The binder covered a largely helical surface of S100 calcium binding protein V2 from Teleostei, made up of a helix near the N-terminus, a helix toward the C-terminus and the adjoining loops. It was an 86-residue minibinder that faced this surface with its second and third helices. All structures and outcomes were computed, and none was tested by experiment.

Target sequence: MAQFSELEKAINTLVSQFHSASADNGPTLKTEEFKGLLSSELPNLVTGIGSEQGLSEILRKMGVADGEGISFKHFWNLIQSLATTQHSILGGQKGSKCSCILL

Starting binder sequence: SNEMERRIAELIEESRRLVEEMLRIVENSKSERAKFKVRMLRGAFGGVVNVVKEMSLKNAIELLEEFVEILEDERREVIELVRAAN

Backbone model:
């Protein structure tokens, strides 16, 4: 296959941005670092992060325990959930195939 | 440190092998969900390889071990998705 698809490039970039958001270049993000990442990179796909209730719900769906740093595995769970939901909602339109990678 | 660098190389190779295996599994599959998932995993692999170059050796190993675990879980799901499409 000649080149990475738009999806592959988007995921590659998100993985890089996740790790760049860590101030100490560690394997996990603090909650505030994660909130900043979502606000800057996924503002239209992840709503409700401005409220404590909305952010808590997102973290819970990702499997993040109270007080736990957000690991790459947690982030992968979110990416998978968003990609599946976006694809399911827009997949029937056909014309949104590339847009299904909006994370 | 030399042992940690060797461990990193082994983990990258294992990650690459898992992604390549999943690509072969979905190549002739009718499961669009499996193909989509494997495409995402290939993108993630590229991202992980890039970022581990900038991490401490200890942190790189931790990330890569976590990533291999993710890939192993996803391979199980990919196989299930492919079988369900048959």
């Amino acid at each position: 296959m000649a080149q990475f698809s738009e999806l592959e490039k988007a995921i590659n970039t998100l993985v890089s941005q996740f790790h760049s958001a860590s101030a100490d270049n560690g394997p996990t993000l603090k909650t505030e670092e994660f909130k900043g990442l979502l606000s800057s990179e996924l503002p239209n796909l992840v709503t409700g992060i401005g409220s404590e209730q909305g952010l808590s719900e997102i973290l819970r769906k990702m499997g993040v325990a109270d007080g736990e740093g957000i690991s790459f595995k947690h982030f992968w769970n979110l990416i998978q959930s968003l990609a599946t939901t976006q694809h399911s909602i827009l997949g029937g339109q056909k014309g949104s195939k590339c847009s299904c990678i909006l994370l | 440190s030399n042992e940690m660098e060797r461990r990193i190389a082994e983990l990258i190779e294992e990650s690459r092998r898992l992604v390549e295996e999943m690509l072969r599994i979905v190549e002739n599959s009718k499961s669009e969900r499996a193909k989509f998932k494997v495409r995402m995993l290939r993108g993630a692999f590229g991202g992980v390889v890039n970022v581990v170059k900038e991490m401490s050796l200890k942190n790189a190993i931790e990330l890569l071990e976590e990533f291999v675990e993710i890939l192993e879980d996803e391979r199980r799901e990919v196989i299930e998705l492919v079988r369900a499409a048959n």

In the starting model, binder helix 2 laid F36 and M40 against target L7 and A83, while helix 3 brought L63, F67 and I70 against target F72. Each trial made several binder substitutions together in the best design so far, so individual effects could only be inferred.

Trial 1 combined R39K, L41M and E66K and ranked far lower than the starting design. On helix 2, K39 still lay against target E8 and M41 against target W76. On helix 3, K66 lost the glutamate's hydrogen bonds to target S71 and the K73 backbone. A positive charge near target K73 may have been unfavorable.

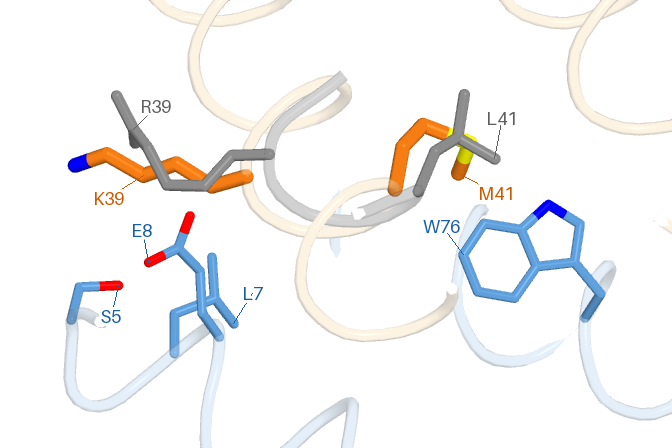
R39K and L41M near target L7, E8 and W76, with old side chains in gray, new ones in orange and target residues in blue. Throughout, dashed lines are the polar contacts of just the one model drawn; the text goes by what most predictions agree on, which may be fewer bonds.

Trial 2 made K37Y, M40V and G43L, all in helix 2, and ranked much worse. The variant could not be placed reliably on the target. M40 had reached target L7, I11 and A83, which a short, branched valine might not span, and leucine added bulk where G43 had lain close to target E8, I11 and N12.

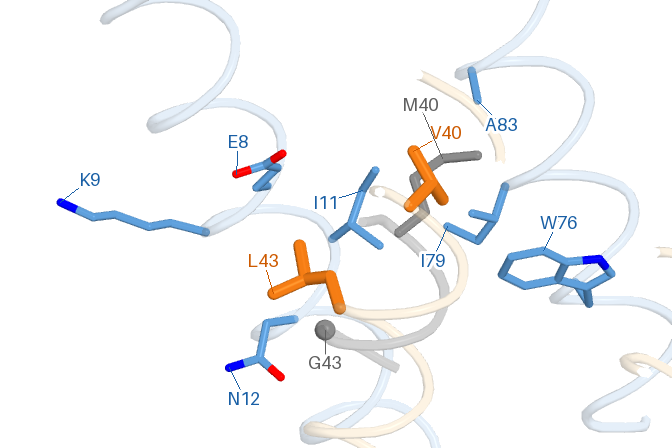
M40V and G43L with target E8, I11, N12 and A83.

In trial 3, K37S, E66W and I70Y were predicted to be strongly deleterious. W66 lay against target F72, K73 and W76, and Y70 hydrogen-bonded to target W76 and Q80 but lacked the isoleucine's contacts with F72 and K73. S37 made no lasting contact. Binder L41, V51 and L63 also lost contacts, suggesting that the large rings shifted the fit.

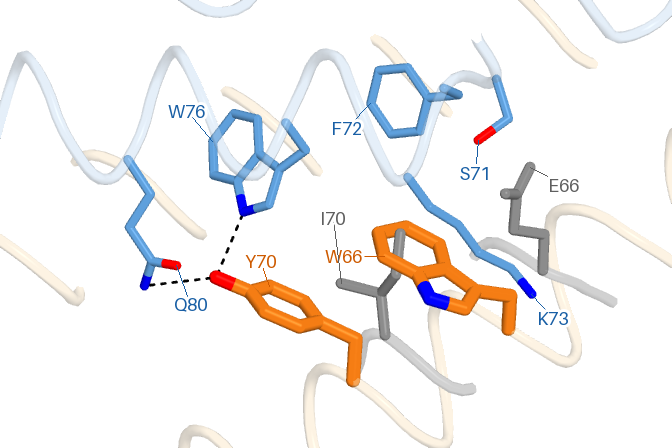
E66W and I70Y with target F72, K73, W76 and Q80.

Trial 4, with L41M, G47D and E74N, was predicted to bind far worse and gave no dependable binding arrangement. G47 had sat just off target N12, V15 and S16, where an aspartate might be crowded and poorly hydrated. The substitution at 74 also altered a residue that had hydrogen-bonded to target W76 and Q80.

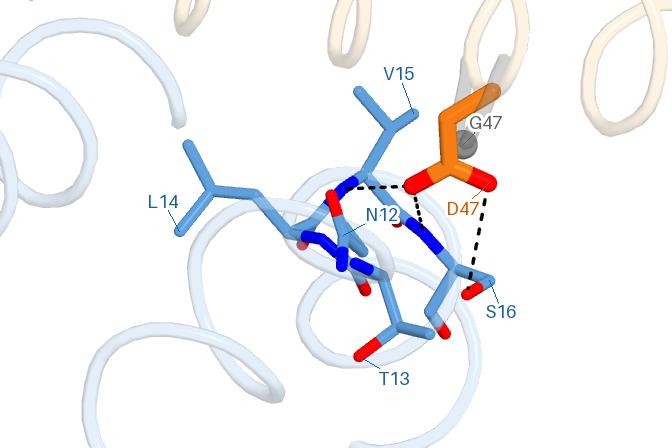
G47D beside target N12, V15 and S16.

R39M, E66H and E74N followed in trial 5 and ranked far lower. M39 moved from target E8 to the hydrophobic F4 and L7, but H66 held no stable contact and N74 only grazed target W76 and Q80. Removing both helix 3 carboxylates from the neighborhood of target K73 may have outweighed the new packing.

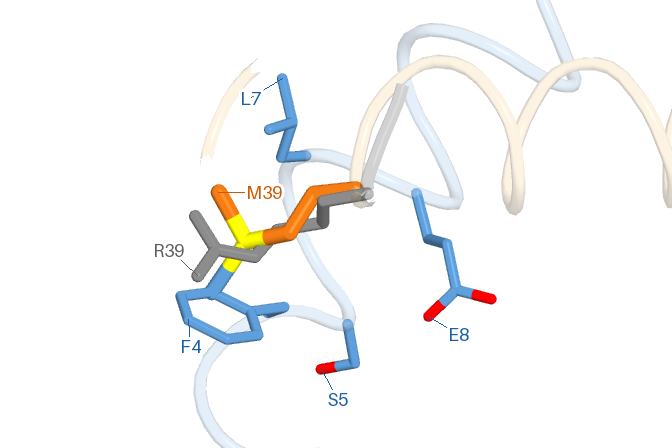
R39M with target F4, L7 and E8.

Trial 6 introduced G46P, E66D and E74D and ranked better, becoming the best design so far. P46, in helix 2, met target F4, and binder M40 shifted from target L7 toward W76, I79 and Q80. D74 kept the hydrogen bond to target Q80, while D66 had no persistent partner, so the original hydrogen bonds at 66 were dispensable here. Both aspartates preserved the negative charge, but the contacts did not identify the source of the gain.

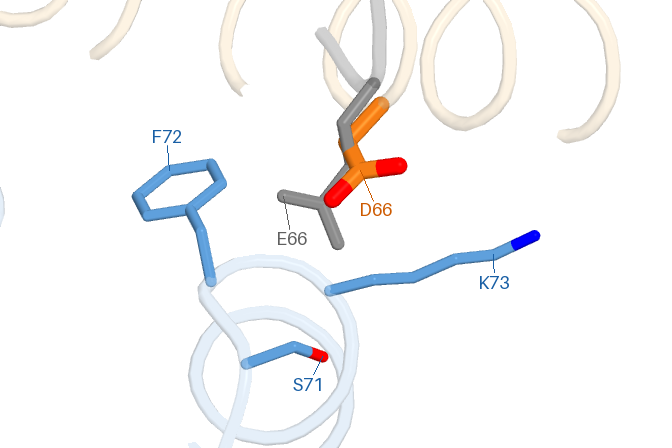
E66D with target S71, F72 and K73.

Trial 7 added K37M, R39E and L63F to that design and was predicted to bind better; all three were carried forward. F63, in helix 3, extended the leucine's contact with target F72 to F18 and P27, plausibly because a broad ring covered this nonpolar patch more fully. E39 gained a hydrogen bond to target S5, despite approaching the like charge of target E8. M37 gave up a hydrogen bond that the lysine had made to target Q80 in the trial 6 design, and binder M40 regained target L7.

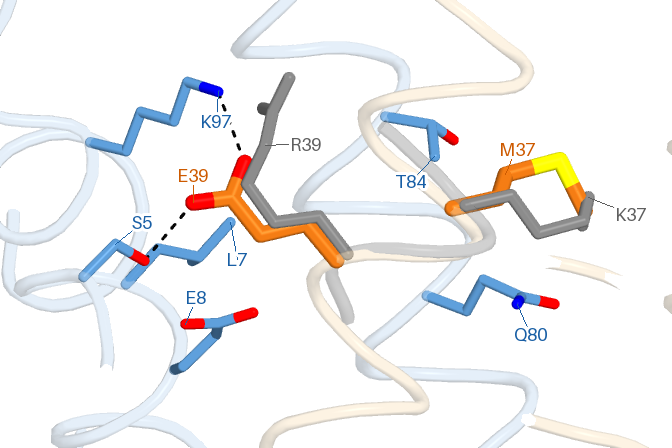
R39E and K37M with target S5, L7, E8, Q80 and T84.

With E32S, R33H and M40Y, trial 8 ranked far below the trial 7 design, and its position on the target was uncertain. Binder E32 and R33 had been marginal to the interface, whereas M40 had nestled among target L7, I11, W76 and A83. A rigid tyrosine probably suited that space less well than a flexible methionine.

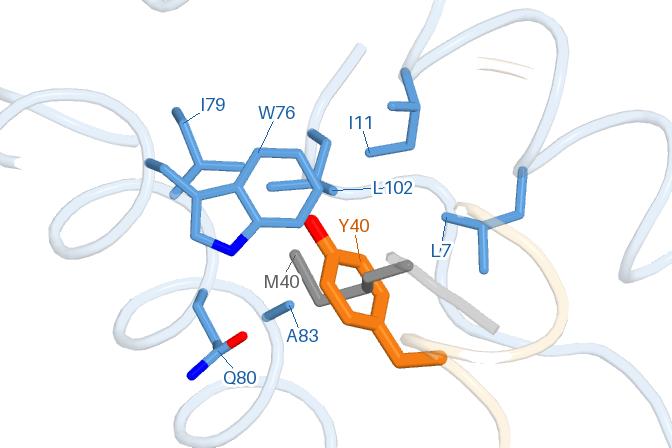
M40Y among target L7, I11, W76 and A83.

Trial 9 tested E32K, G47L and E54L, which were expected to reduce affinity sharply. No reliable complex emerged. Leucine at 54 could not make the glutamate's hydrogen bond to target H19. Position 47, close to target N12 and V15, had now taken a charged and a nonpolar side chain in low-ranking variants, consistent with a lack of room.

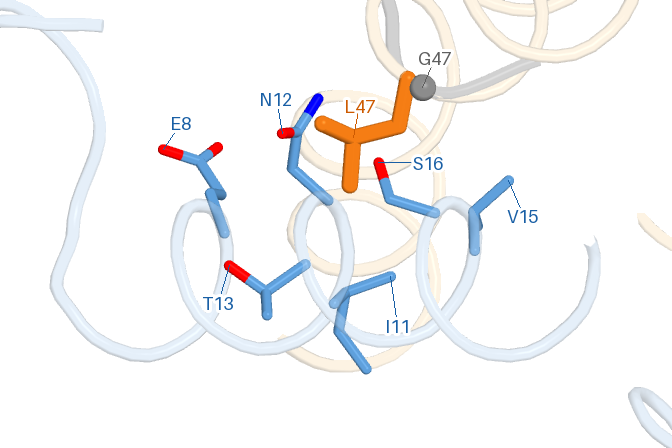
G47L, overlaid on the earlier design's pose, with target N12, V15 and S16.

The trial 10 variant, carrying F36S, M40E and E54R, ranked much lower and had no well-defined placement. Serine removed the ring that had covered target L7, A83, T84 and H87, and glutamate put a charge in the neighboring hydrophobic site. Either could have undermined helix 2, and R54 also replaced a hydrogen-bonding partner of target H19.

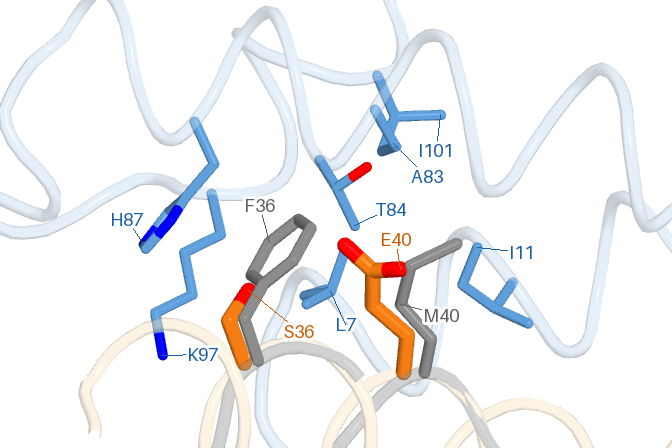
M40E and F36S, overlaid on the earlier design's pose, with target L7, I11, A83 and H87.

Trial 11 combined F36S with E54S and E69Y and was predicted to bind much worse. S54 still hydrogen-bonded to target H19, but S36 retained only a faint contact with target L7. Y69 rested against target K73 without the glutamate's salt bridge, and binder D73 lost its bridge to the same lysine. Both nonpolar burial and charge pairing therefore appeared to suffer.

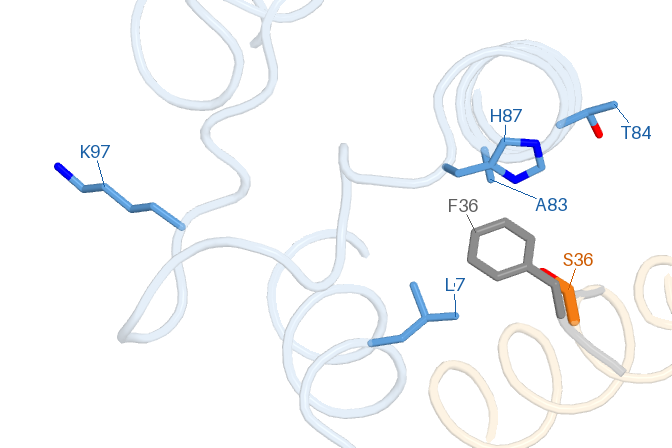
F36S with target L7, A83, T84 and H87.

In trial 12, L41Y, M55A and N59Y ranked far worse. Y41 stayed against target W76, and Y59 spread from target P27 to N25, G26 and H19, hydrogen-bonding to the histidine. However, A55, in the loop between the binder helices, nearly lost target H19, and binder F36, M40 and V51 each shed some packing. Gains at the edge may have come at the expense of the seating of helix 2.

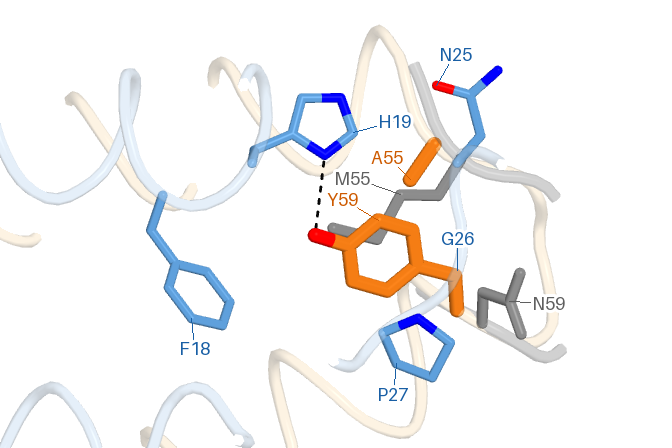
N59Y and M55A with target H19, N25, G26 and P27.

Trial 13 placed F36N, L41Q and V51P in helix 2 and was predicted to be highly deleterious, leaving the binding mode unresolved. Polar amides replaced the hydrophobic groups that had met target L7, A83 and W76. Proline, which lacks a backbone amide hydrogen, may also have distorted the helix where V51 had met target V15 and H19.

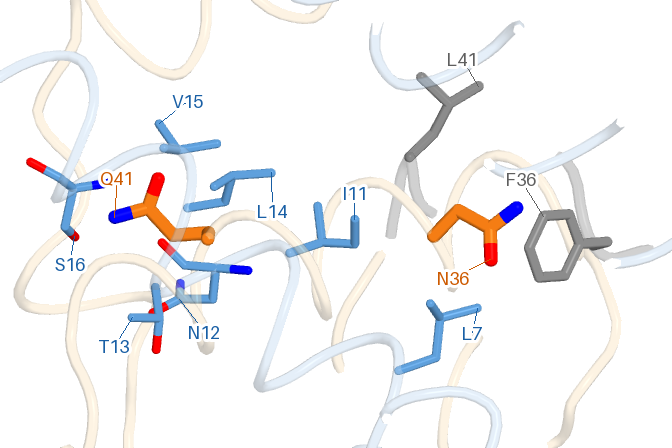
F36N and L41Q, overlaid on the earlier design's pose, with target L7, I11 and V15.

G43Q, V48F and F63S made up trial 14, which ranked far lower. Q43 reached target E8 and F48 lay against target V15 and F72, but S63 lost target F18 and F72 and only brushed P27. Binder E39 also lost its hydrogen bond to target S5. The ring at 48 apparently could not offset these losses, and bulk at 43 may have displaced the helix.

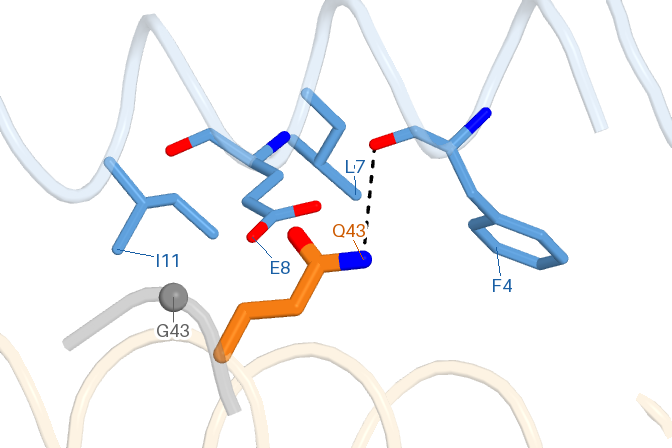
G43Q with target F4, L7, E8 and I11.

Trial 15 made E39D, M40L and R42Q, a set expected to reduce affinity greatly. L40 kept the methionine's partners and added target Q80, so lost packing there was not an evident cause. The shorter D39 no longer hydrogen-bonded to target S5, and Q42 lost the arginine's salt bridge to target E8 and its contact with F4. These losses offered the more direct explanation.

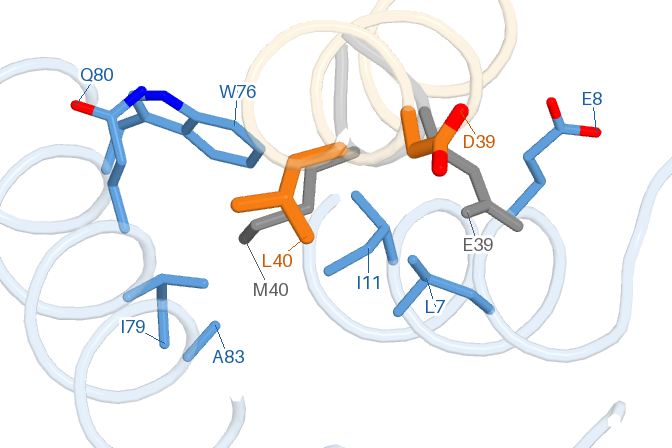
M40L and E39D with target L7, E8, I11, W76 and Q80.

Trial 16, comprising F36H, G43I and N59W, ranked much worse. I43 gained packing against target F4, E8 and I11, and W59 lay along target G26 and P27. The smaller, more polar H36 only skimmed target L7, A83 and H87, and binder E39 came away from target S5, L7 and E8. As in trial 14, a side chain at 43 may have wedged the helices apart.

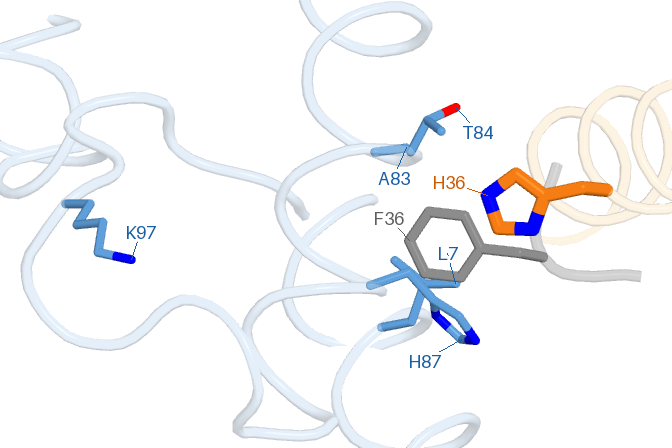
F36H with target L7, A83, T84 and H87.

In trial 17, E39S, F63H and D74S ranked lower, though by a more moderate margin. S39 touched target E8 without bonding to S5, H63 kept target F72 but not F18 or P27, and S74 lost the hydrogen bond to target Q80. Placing a serine instead of a glutamate beside target E8 evidently brought too little benefit to cover these losses.

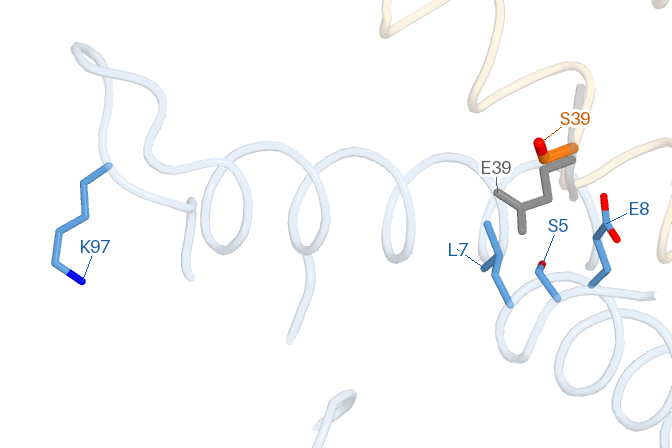
E39S with target S5, L7 and E8.

Trial 18 brought together R33K, F36E and I70F and was predicted to bind far worse, with no trustworthy placement. R33 had been peripheral. Glutamate put a charge at position 36, where every polar replacement had accompanied a steep decline, and phenylalanine may have crowded the space that I70 occupied against target F72, K73 and W76.

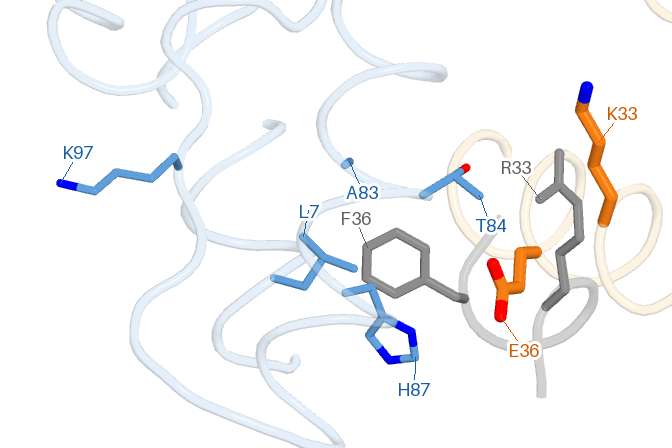
F36E and R33K with target L7, A83, T84 and H87.

The best design overall was that of trial 7, carrying K37M, R39E, G46P, L63F, E66D and E74D. It ranked far higher than the starting design, and its interface was predicted with confidence.

Final binder sequence: SNEMERRIAELIEESRRLVEEMLRIVENSKSERAKFMVEMLRGAFPGVVNVVKEMSLKNAIEFLEDFVEILEDDRREVIELVRAAN

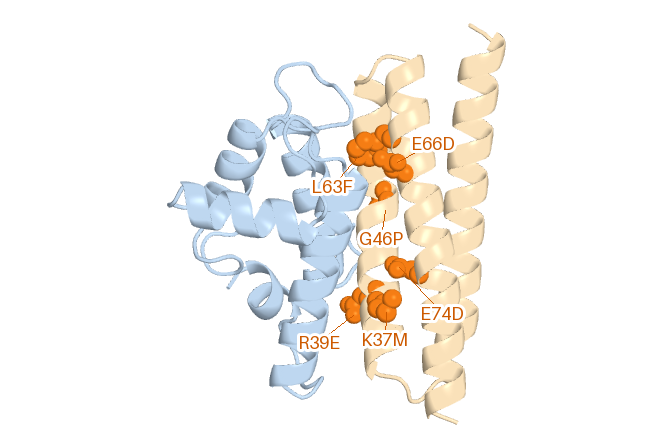
The whole final complex, with the target in pale blue, the binder in pale orange and side chains that differ from the start as orange spheres.

The predictions favored a binder with hydrophobic anchors on both helices, although no substitution was tested alone. On helix 2, these were a phenylalanine at 36 against target L7, A83, T84 and H87, and a methionine at 40 among target L7, I11, W76 and A83. Binder L41 and A44 supported them against target W76, and V51 and M55 covered target H19. On helix 3, the preferred residues were a phenylalanine at 63 across target F18, P27 and F72, and an isoleucine at 70 against target F72, K73 and W76.

Around these anchors, the models favored binder E39 for target S5, R42 for target E8, E54 for target H19 and D74 for target Q80, with acidic residues at 66, 69 and 73 facing target K73. They disfavored polar residues at 36, small or polar ones at 63, aromatic rings at 70, and replacement of M40 or of the glycines at 43 and 47. Added bulk often made new contacts, but those variants ranked lower when established contacts were lost with it.